Researcher: The target is a protein adenylyltransferase from Eubacteriales: MEYDFYTEKQFSYEGLSLQESVKHLAKFTSDIWQIHPFCEGNTRTTAVFVIKYMKTFGLEVSNDVFAEHSWYFRNALVRANYNNLKNGIHATTEYLELFFSNLLLNTNYELKNRFIHVDYESKLETGNIQSEMKNVLKGKNFTLNFTLEELAILRLIAADPAITQKEIAVKIGKSDRTVKNKMAMLQDKQYIRRMNGKRNGRWEILVELPS

The starting minibinder is: MEELIELLASAGMERERAEEIIERLEAVREMPSSEEVEDEYEEVIEDIGDGLQSFMSPIEDFELESILYKVFKEDPDEKVDGLLEIVRRRLARV

Structure prediction before any mutation:
Amino acid sequence: MEYDFYTEKQFSYEGLSLQESVKHLAKFTSDIWQIHPFCEGNTRTTAVFVIKYMKTFGLEVSNDVFAEHSWYFRNALVRANYNNLKNGIHATTEYLELFFSNLLLNTNYELKNRFIHVDYESKLETGNIQSEMKNVLKGKNFTLNFTLEELAILRLIAADPAITQKEIAVKIGKSDRTVKNKMAMLQDKQYIRRMNGKRNGRWEILVELPS
Amino acid sequence: MEELIELLASAGMERERAEEIIERLEAVREMPSSEEVEDEYEEVIEDIGDGLQSFMSPIEDFELESILYKVFKEDPDEKVDGLLEIVRRRLARV
Repeated sequence: MEYDFYTEKQFSYEGLSLQESVKHLAKFTSDIWQIHPFCEGNTRTTAVFVIKYMKTFGLEVSNDVFAEHSWYFRNALVRANYNNLKNGIHATTEYLELFFSNLLLNTNYELKNRFIHVDYESKLETGNIQSEMKNVLKGKNFTLNFTLEELAILRLIAADPAITQKEIAVKIGKSDRTVKNKMAMLQDKQYIRRMNGKRNGRWEILVELPS
Repeated sequence: MEELIELLASAGMERERAEEIIERLEAVREMPSSEEVEDEYEEVIEDIGDGLQSFMSPIEDFELESILYKVFKEDPDEKVDGLLEIVRRRLARV
């Protein structure tokens, strides 16, 4: 726990695509869980911790989503840390990545436990998850190359077009300087623009977001 | 099926809960195969795993479930026998 948490505190999601960010989050979640894989209640504790962790980026997720798919989440965590060569089972974070993609990117993957178990010849081929996520995002016309942190900022603006940079900084847990720089970069990329004057200013989002 | 009820009860599950689980399992066995039947079978497997959690780690639950899904596609009587064998082995290790 302490070692894996320390490593994650040093990690930056900057420069990662949405796909890469989901993969990293899945790996981080798996690493936390594997510290106590035999502990009763570890899956629920892991979920609570990860919800809190995502909130520090400004990503608010409902506990209801975790509760609704809790058995899938538990098995996806096991699959991320389990090797059984006798039965041809190799550890993979791919099922956990499907869960986080649905949670964060509003994809519509089918999260059913039998696909994890029954299919020793995986329904989704090992190594194809990132390609499939990219195709789904293209199908929703979300072809833009932005980071998870940029997505969090854009969603805050979508929810409150008059939001201030100070408010954004509080919500995503970053400094005012960091948010100022990020907002300037989003303007330079033409993802947002400032509307109206300084006192009545609003942000307009110029791109489509994963809903 | 009586053997499975006794096994679940000996593992600490309330007998009424074990009986309900077995009734659901038997009902699913009588239905024609469909996605809805597969979903119900998954729910029964979840209830078995939840009732045995004091004796099984999440990894052991996964292994049990993997065997149950494999056996379910072949023979209903083999499903019950396979489950009994696996749970007996796990209880013997406690």

Modeller: All the structures and binding effects we discuss are computed predictions, with no laboratory measurement behind them.

Researcher: What happens with valine in place of the binder's Asp61, aspartate in place of Glu63 and serine in place of Asp81?

Modeller: Predicted affinity is far lower, and the binder cannot be placed reliably. In the parent sequence, Asp61 forms a salt bridge with target Arg74 and Glu63 hydrogen-bonds to target Tyr82, while Asp81 has no stable partner. Removing the first charge and shortening the second side chain may both cost something, but their effects cannot be separated.

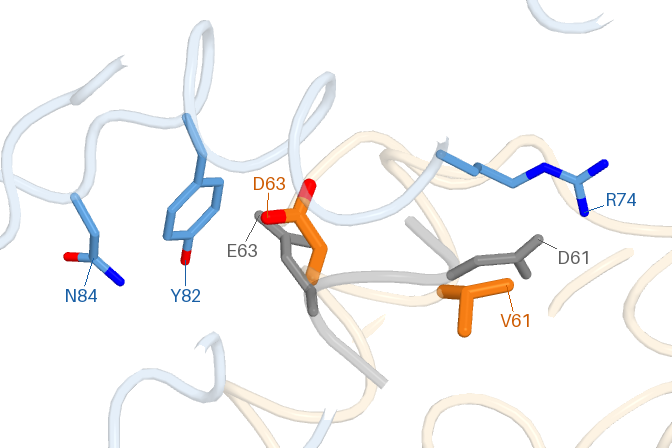
Valine in place of Asp61 and aspartate in place of Glu63, with old side chains gray, new ones orange, and target Arg74, Tyr82 and Asn84 blue. Each close-up shows one of several predicted models, with close polar atoms joined by dashes; the discussion ignores those that don't recur across predictions.

Researcher: And leucine in place of each of the binder's Glu42, Ile59 and Glu65?

Modeller: Computed binding goes down, with no dependable pose. Glu42 normally pairs with target Arg114, Ile59 rests against target Phe38 and Tyr82, and Glu65 hydrogen-bonds to target Trp71, Asn75 and His117. Leucine cannot supply the glutamates' polar interactions, which is a plausible cause.

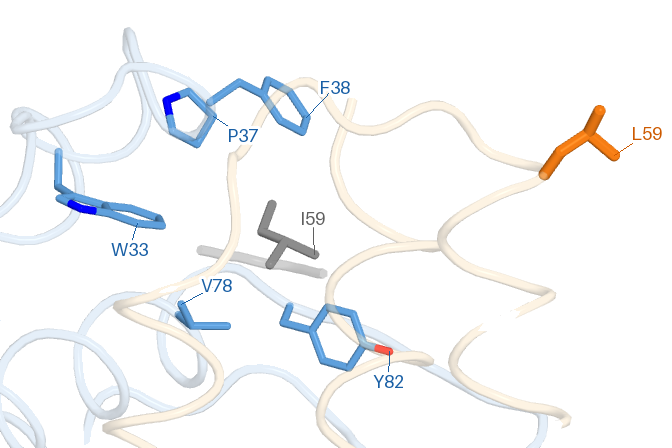
Leucine in place of Ile59, overlaid on the parent pose near target Phe38 and Tyr82.

Researcher: What about asparagine in place of Glu38, aspartate in place of Glu42 and leucine in place of Ile59?

Modeller: Together they are predicted to be neutral, so the parent sequence stays. Asp42 keeps the salt bridge to target Arg114, Asn38 hydrogen-bonds to target Tyr120, and Leu59 still meets target Tyr82, though binder Glu63 loses its hydrogen bond there. Leucine at 59 seems tolerable, pointing to the glutamates in the previous variant.

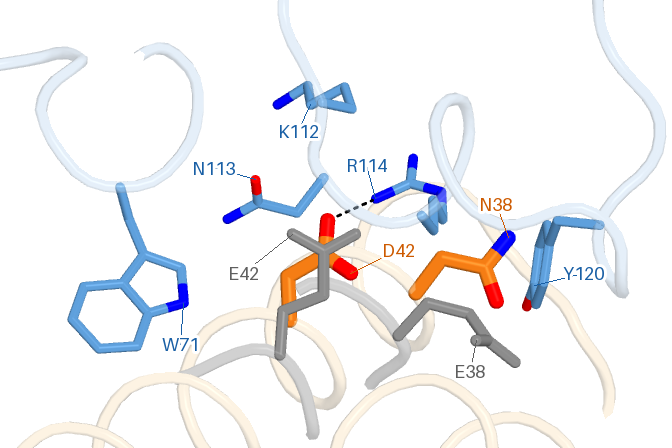
Aspartate in place of Glu42 and asparagine in place of Glu38, near target Asn113, Arg114 and Tyr120.

Researcher: How does tyrosine in place of Asp61 fare alone?

Modeller: It is predicted to improve binding, and this variant becomes the parent sequence. Position 61 trades its salt bridge with target Arg74 for packing against target Trp71, whose broad ring may suit an aromatic neighbor. Binder Asp50 gains a hydrogen bond to that tryptophan as Glu65 loses one, and binder Ser54 bonds to target Glu40, so the benefit could be partly indirect.

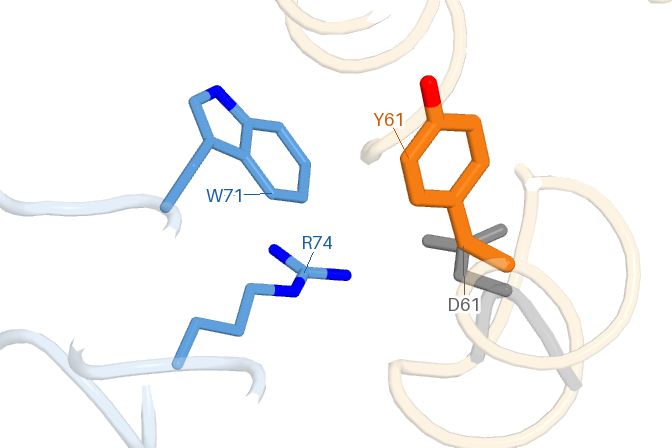
Tyrosine in place of Asp61, beside target Trp71 and Arg74.

Researcher: And aspartate in place of Met56, in the binder's loop?

Modeller: That scores far below the parent sequence. Met56 only grazes target Arg74, and aspartate finds no lasting partner, yet the binder shifts and its Glu38 loses target Arg114. The direct contacts do not explain so large a drop. Perhaps methionine supports the loop's shape.

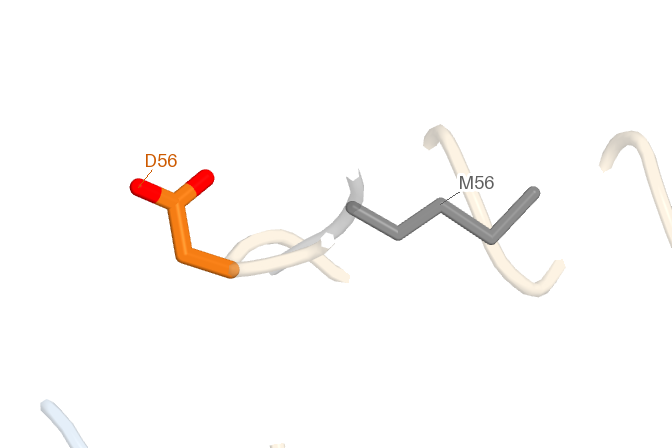
Aspartate in place of Met56, with the old binder overlaid on the new pose and no target residue near enough to draw.

Researcher: What does arginine in place of Phe62 do?

Modeller: Computed binding goes down sharply, and no trustworthy pose emerges. Phe62, on the binder's fourth helix, nestles among target Asn75, Val78, Arg79, Tyr82 and His117. A flexible, positive side chain probably fits this site poorly, especially beside another arginine.

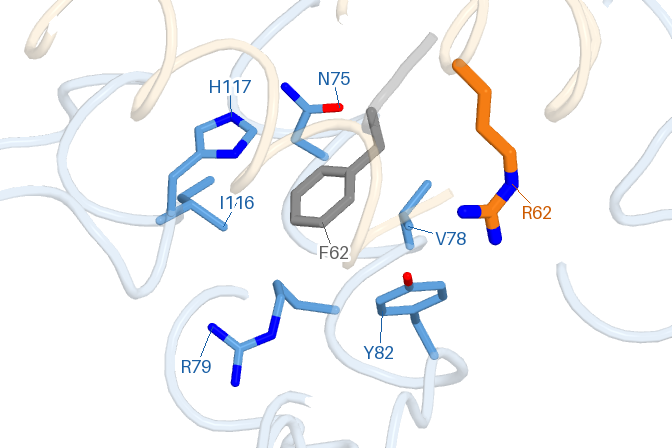
Arginine in place of Phe62, overlaid on the parent pose among target Val78, Arg79, Tyr82 and His117.

Researcher: Suppose it is histidine in place of Phe62, with aspartate in place of Glu38?

Modeller: Predicted affinity is lower. His62 keeps much of the packing and hydrogen-bonds to target Asn75, but loses target Tyr82. The shorter Asp38 gives up glutamate's salt bridge to target Arg114 and hydrogen bond to target Tyr120. Either mutation could be responsible.

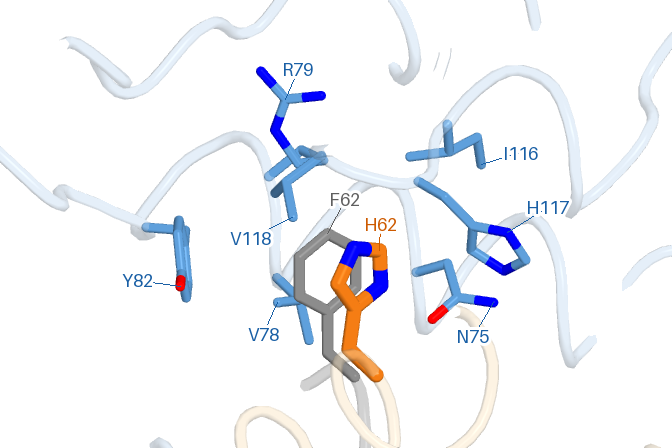
Histidine in place of Phe62, among target Asn75, Val78, Arg79, Tyr82 and His117.

Researcher: And asparagine in place of Phe62, by itself?

Modeller: It is predicted to be strongly deleterious, leaving the binder's placement uncertain. A small amide presumably cannot fill the space between target Val78, Tyr82 and His117. Since asparagine is uncharged, losing the large hydrophobic ring may be the problem it shares with arginine.

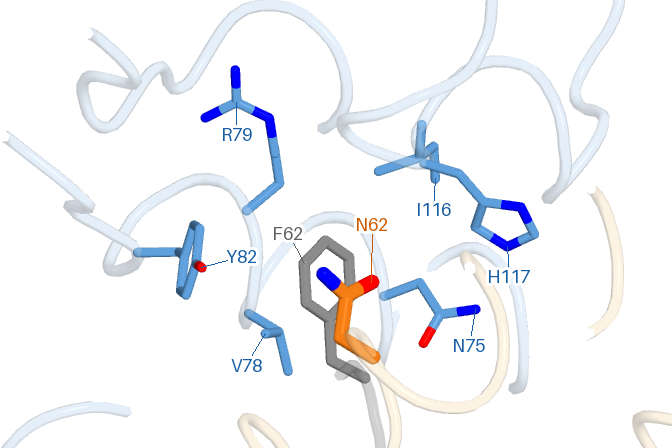
Asparagine in place of Phe62, near target Val78, Tyr82 and His117.

Researcher: On the binder's third helix, what about isoleucine in place of Glu42 and arginine in place of Glu46?

Modeller: The pair is predicted to impair binding severely, with no reliable pose. In the parent sequence, Glu42 engages target Arg114 and the backbone of Asn113, while Glu46 lies against target Trp71. Removing acids and adding a positive charge likely suits this region, with its basic arginine, poorly.

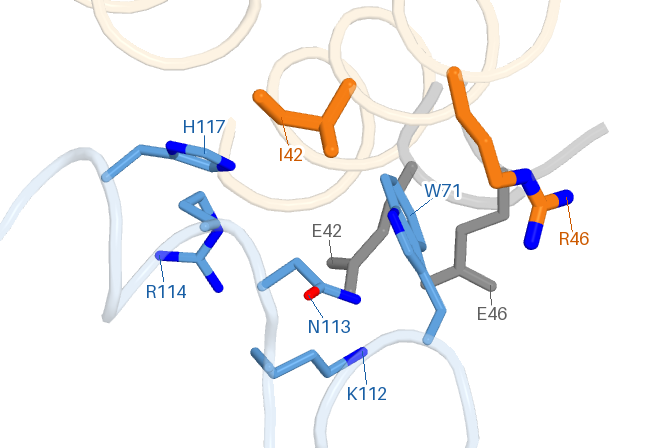
Isoleucine in place of Glu42 and arginine in place of Glu46, near target Trp71, Asn113 and Arg114.

Researcher: What about glutamine in place of Asp50 and serine in place of Lys70?

Modeller: Computed binding goes up, and both mutations enter the parent sequence. Gln50 lies against target Trp71 where aspartate made a hydrogen bond, and binder Glu65 regains its own bond to that ring. Ser70 gives up lysine's salt bridge with target Asp119, while binder Ser66 gains packing against target His117. A better arrangement around the tryptophan may explain the gain, though neither mutation is isolated here.

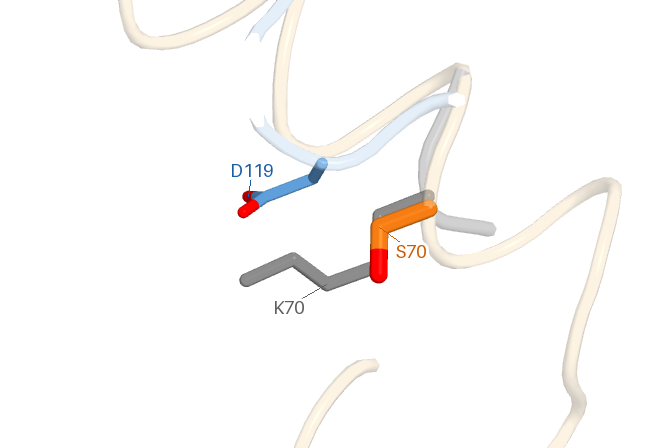
Serine in place of Lys70, beside target Asp119.

Researcher: How about histidine in place of Glu42, leucine in place of Phe62 and isoleucine in place of Glu65?

Modeller: This variant scores far below the parent sequence and has no convincing pose. It removes the charge that pairs with target Arg114, the ring against target Val78 and Tyr82, and the carboxylate bonded to target Trp71, Asn75 and His117. Each loss could contribute.

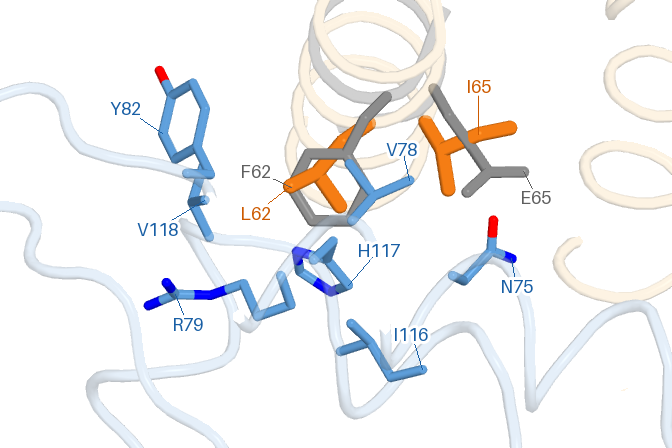
Leucine in place of Phe62 and isoleucine in place of Glu65, near target Asn75, Val78, Tyr82 and His117.

Researcher: And isoleucine in place of Glu46, leucine in place of Ile59 and serine in place of Tyr61?

Modeller: Predicted affinity is about the same, and the parent sequence is kept. Ile46 touches target Asn113 as well as Trp71, and Leu59 preserves the contact with target Tyr82. Ser61 only brushes that tryptophan, but binder Glu65 now packs against it, possibly making up for the missing tyrosine.

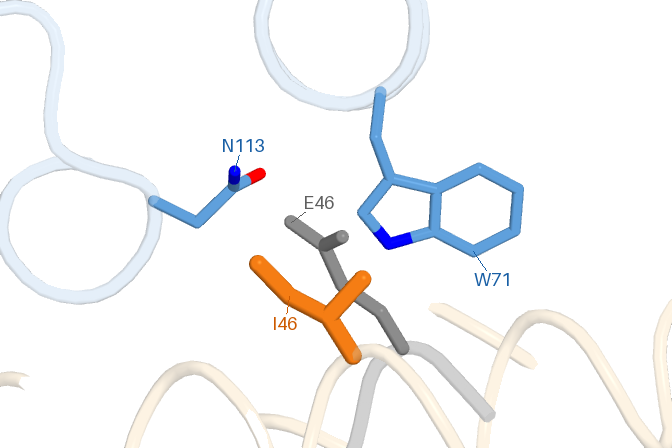
Isoleucine in place of Glu46, beside target Trp71 and Asn113.

Researcher: What does valine in place of Gln50 do?

Modeller: It is predicted to impair binding. Glutamine rests against target Trp71, whereas valine hardly reaches it. The short, branched side chain is more hydrophobic, but length appears to matter more here.

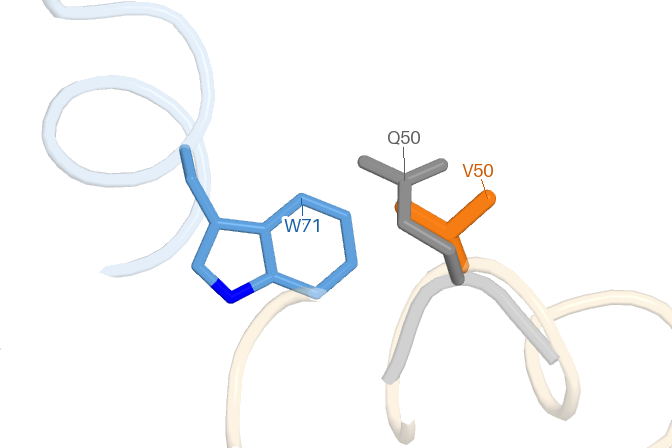
Valine in place of Gln50, beside target Trp71.

Researcher: And tryptophan in place of Gln50, with histidine in place of Glu65?

Modeller: Predicted affinity is much lower, and the pose is unresolved. The bulky new tryptophan might crowd target Trp71, and histidine may fail to reproduce glutamate's hydrogen bonds to target Trp71, Asn75 and His117. This variant cannot distinguish the two explanations.

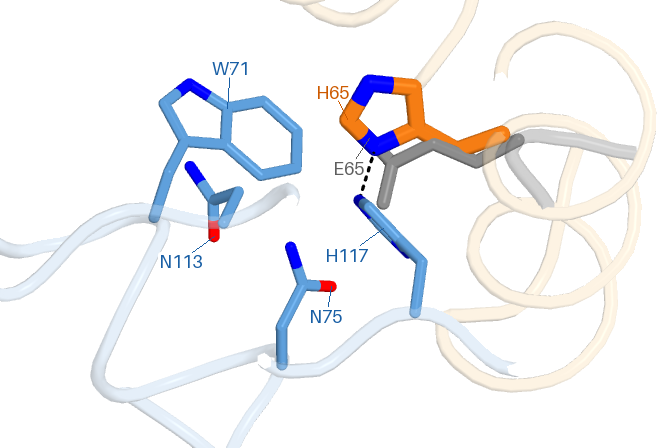
Histidine in place of Glu65, near target Trp71, Asn75 and His117.

Researcher: What about glutamate in place of Ser54, aspartate in place of Tyr61 and glutamate in place of Ile67?

Modeller: The combination is predicted to be beneficial and is carried forward. Asp61 exchanges packing against target Trp71 for the original salt bridge to target Arg74. Where Ile67 had no consistent contact, the backbone of Glu67 hydrogen-bonds to target Asp119, and binder Phe72 now meets target Arg114 and Tyr120. Against that, Glu54 sits near the like charge of target Glu40, and binder Glu38 loses its salt bridge. Tyrosine alone scores above aspartate at 61 in the earlier background, so the gain may depend on the accompanying mutations.

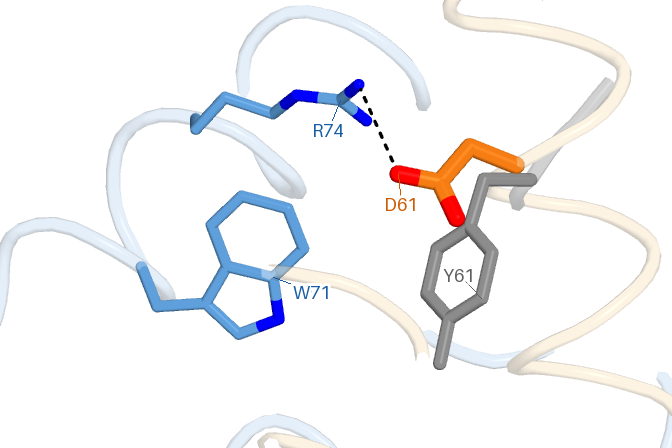
Aspartate in place of Tyr61, beside target Trp71 and Arg74.

Researcher: Which sequence ranks highest overall?

Modeller: That variant, whose predicted affinity is far higher than the starting design's, with a confidently modelled interface. It differs from the start by carrying Gln50, Glu54, Glu67 and Ser70: MEELIELLASAGMERERAEEIIERLEAVREMPSSEEVEDEYEEVIEDIGQGLQEFMSPIEDFELESELYSVFKEDPDEKVDGLLEIVRRRLARV

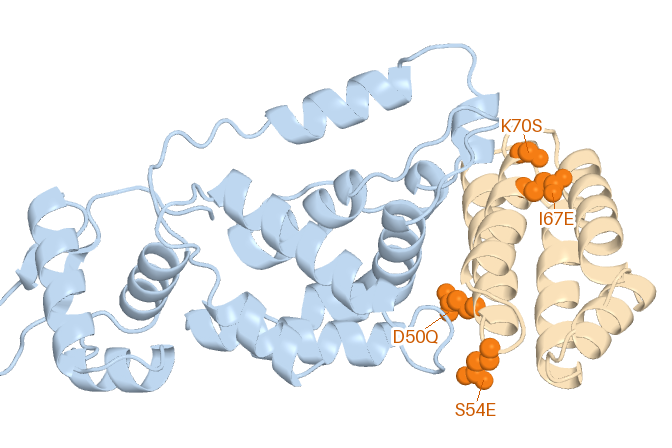
The whole final complex, with the target pale blue, the binder pale orange and side chains that differ from the start as orange spheres.

Researcher: So what does this target want from a binder?

Modeller: The predictions most clearly favor a hydrophobic aromatic ring at binder position 62, with phenylalanine set among target Val78, Tyr82 and His117. They also favor glutamate at 65, hydrogen-bonding to target Trp71, Asn75 and His117, and an acid at 42 facing target Arg114, although the evidence for those two comes from combined mutations.

Around target Trp71, they favor side chains long enough to make contact, such as glutamine at binder position 50. There is more freedom elsewhere on the binder: 59 appears to accept isoleucine or leucine, and 61 takes tyrosine, aspartate or serine depending on the other mutations. Binder Ser66, Glu67, Tyr69 and Phe72 extend the modelled interface along the target's stretch from Arg114 to Tyr120.

The predictions argue against arginine or asparagine at binder position 62, valine at 50, and combinations that strip the acids from 42 or 65. They also disfavor aspartate in place of Met56, so a residue with little target contact is not necessarily free to change.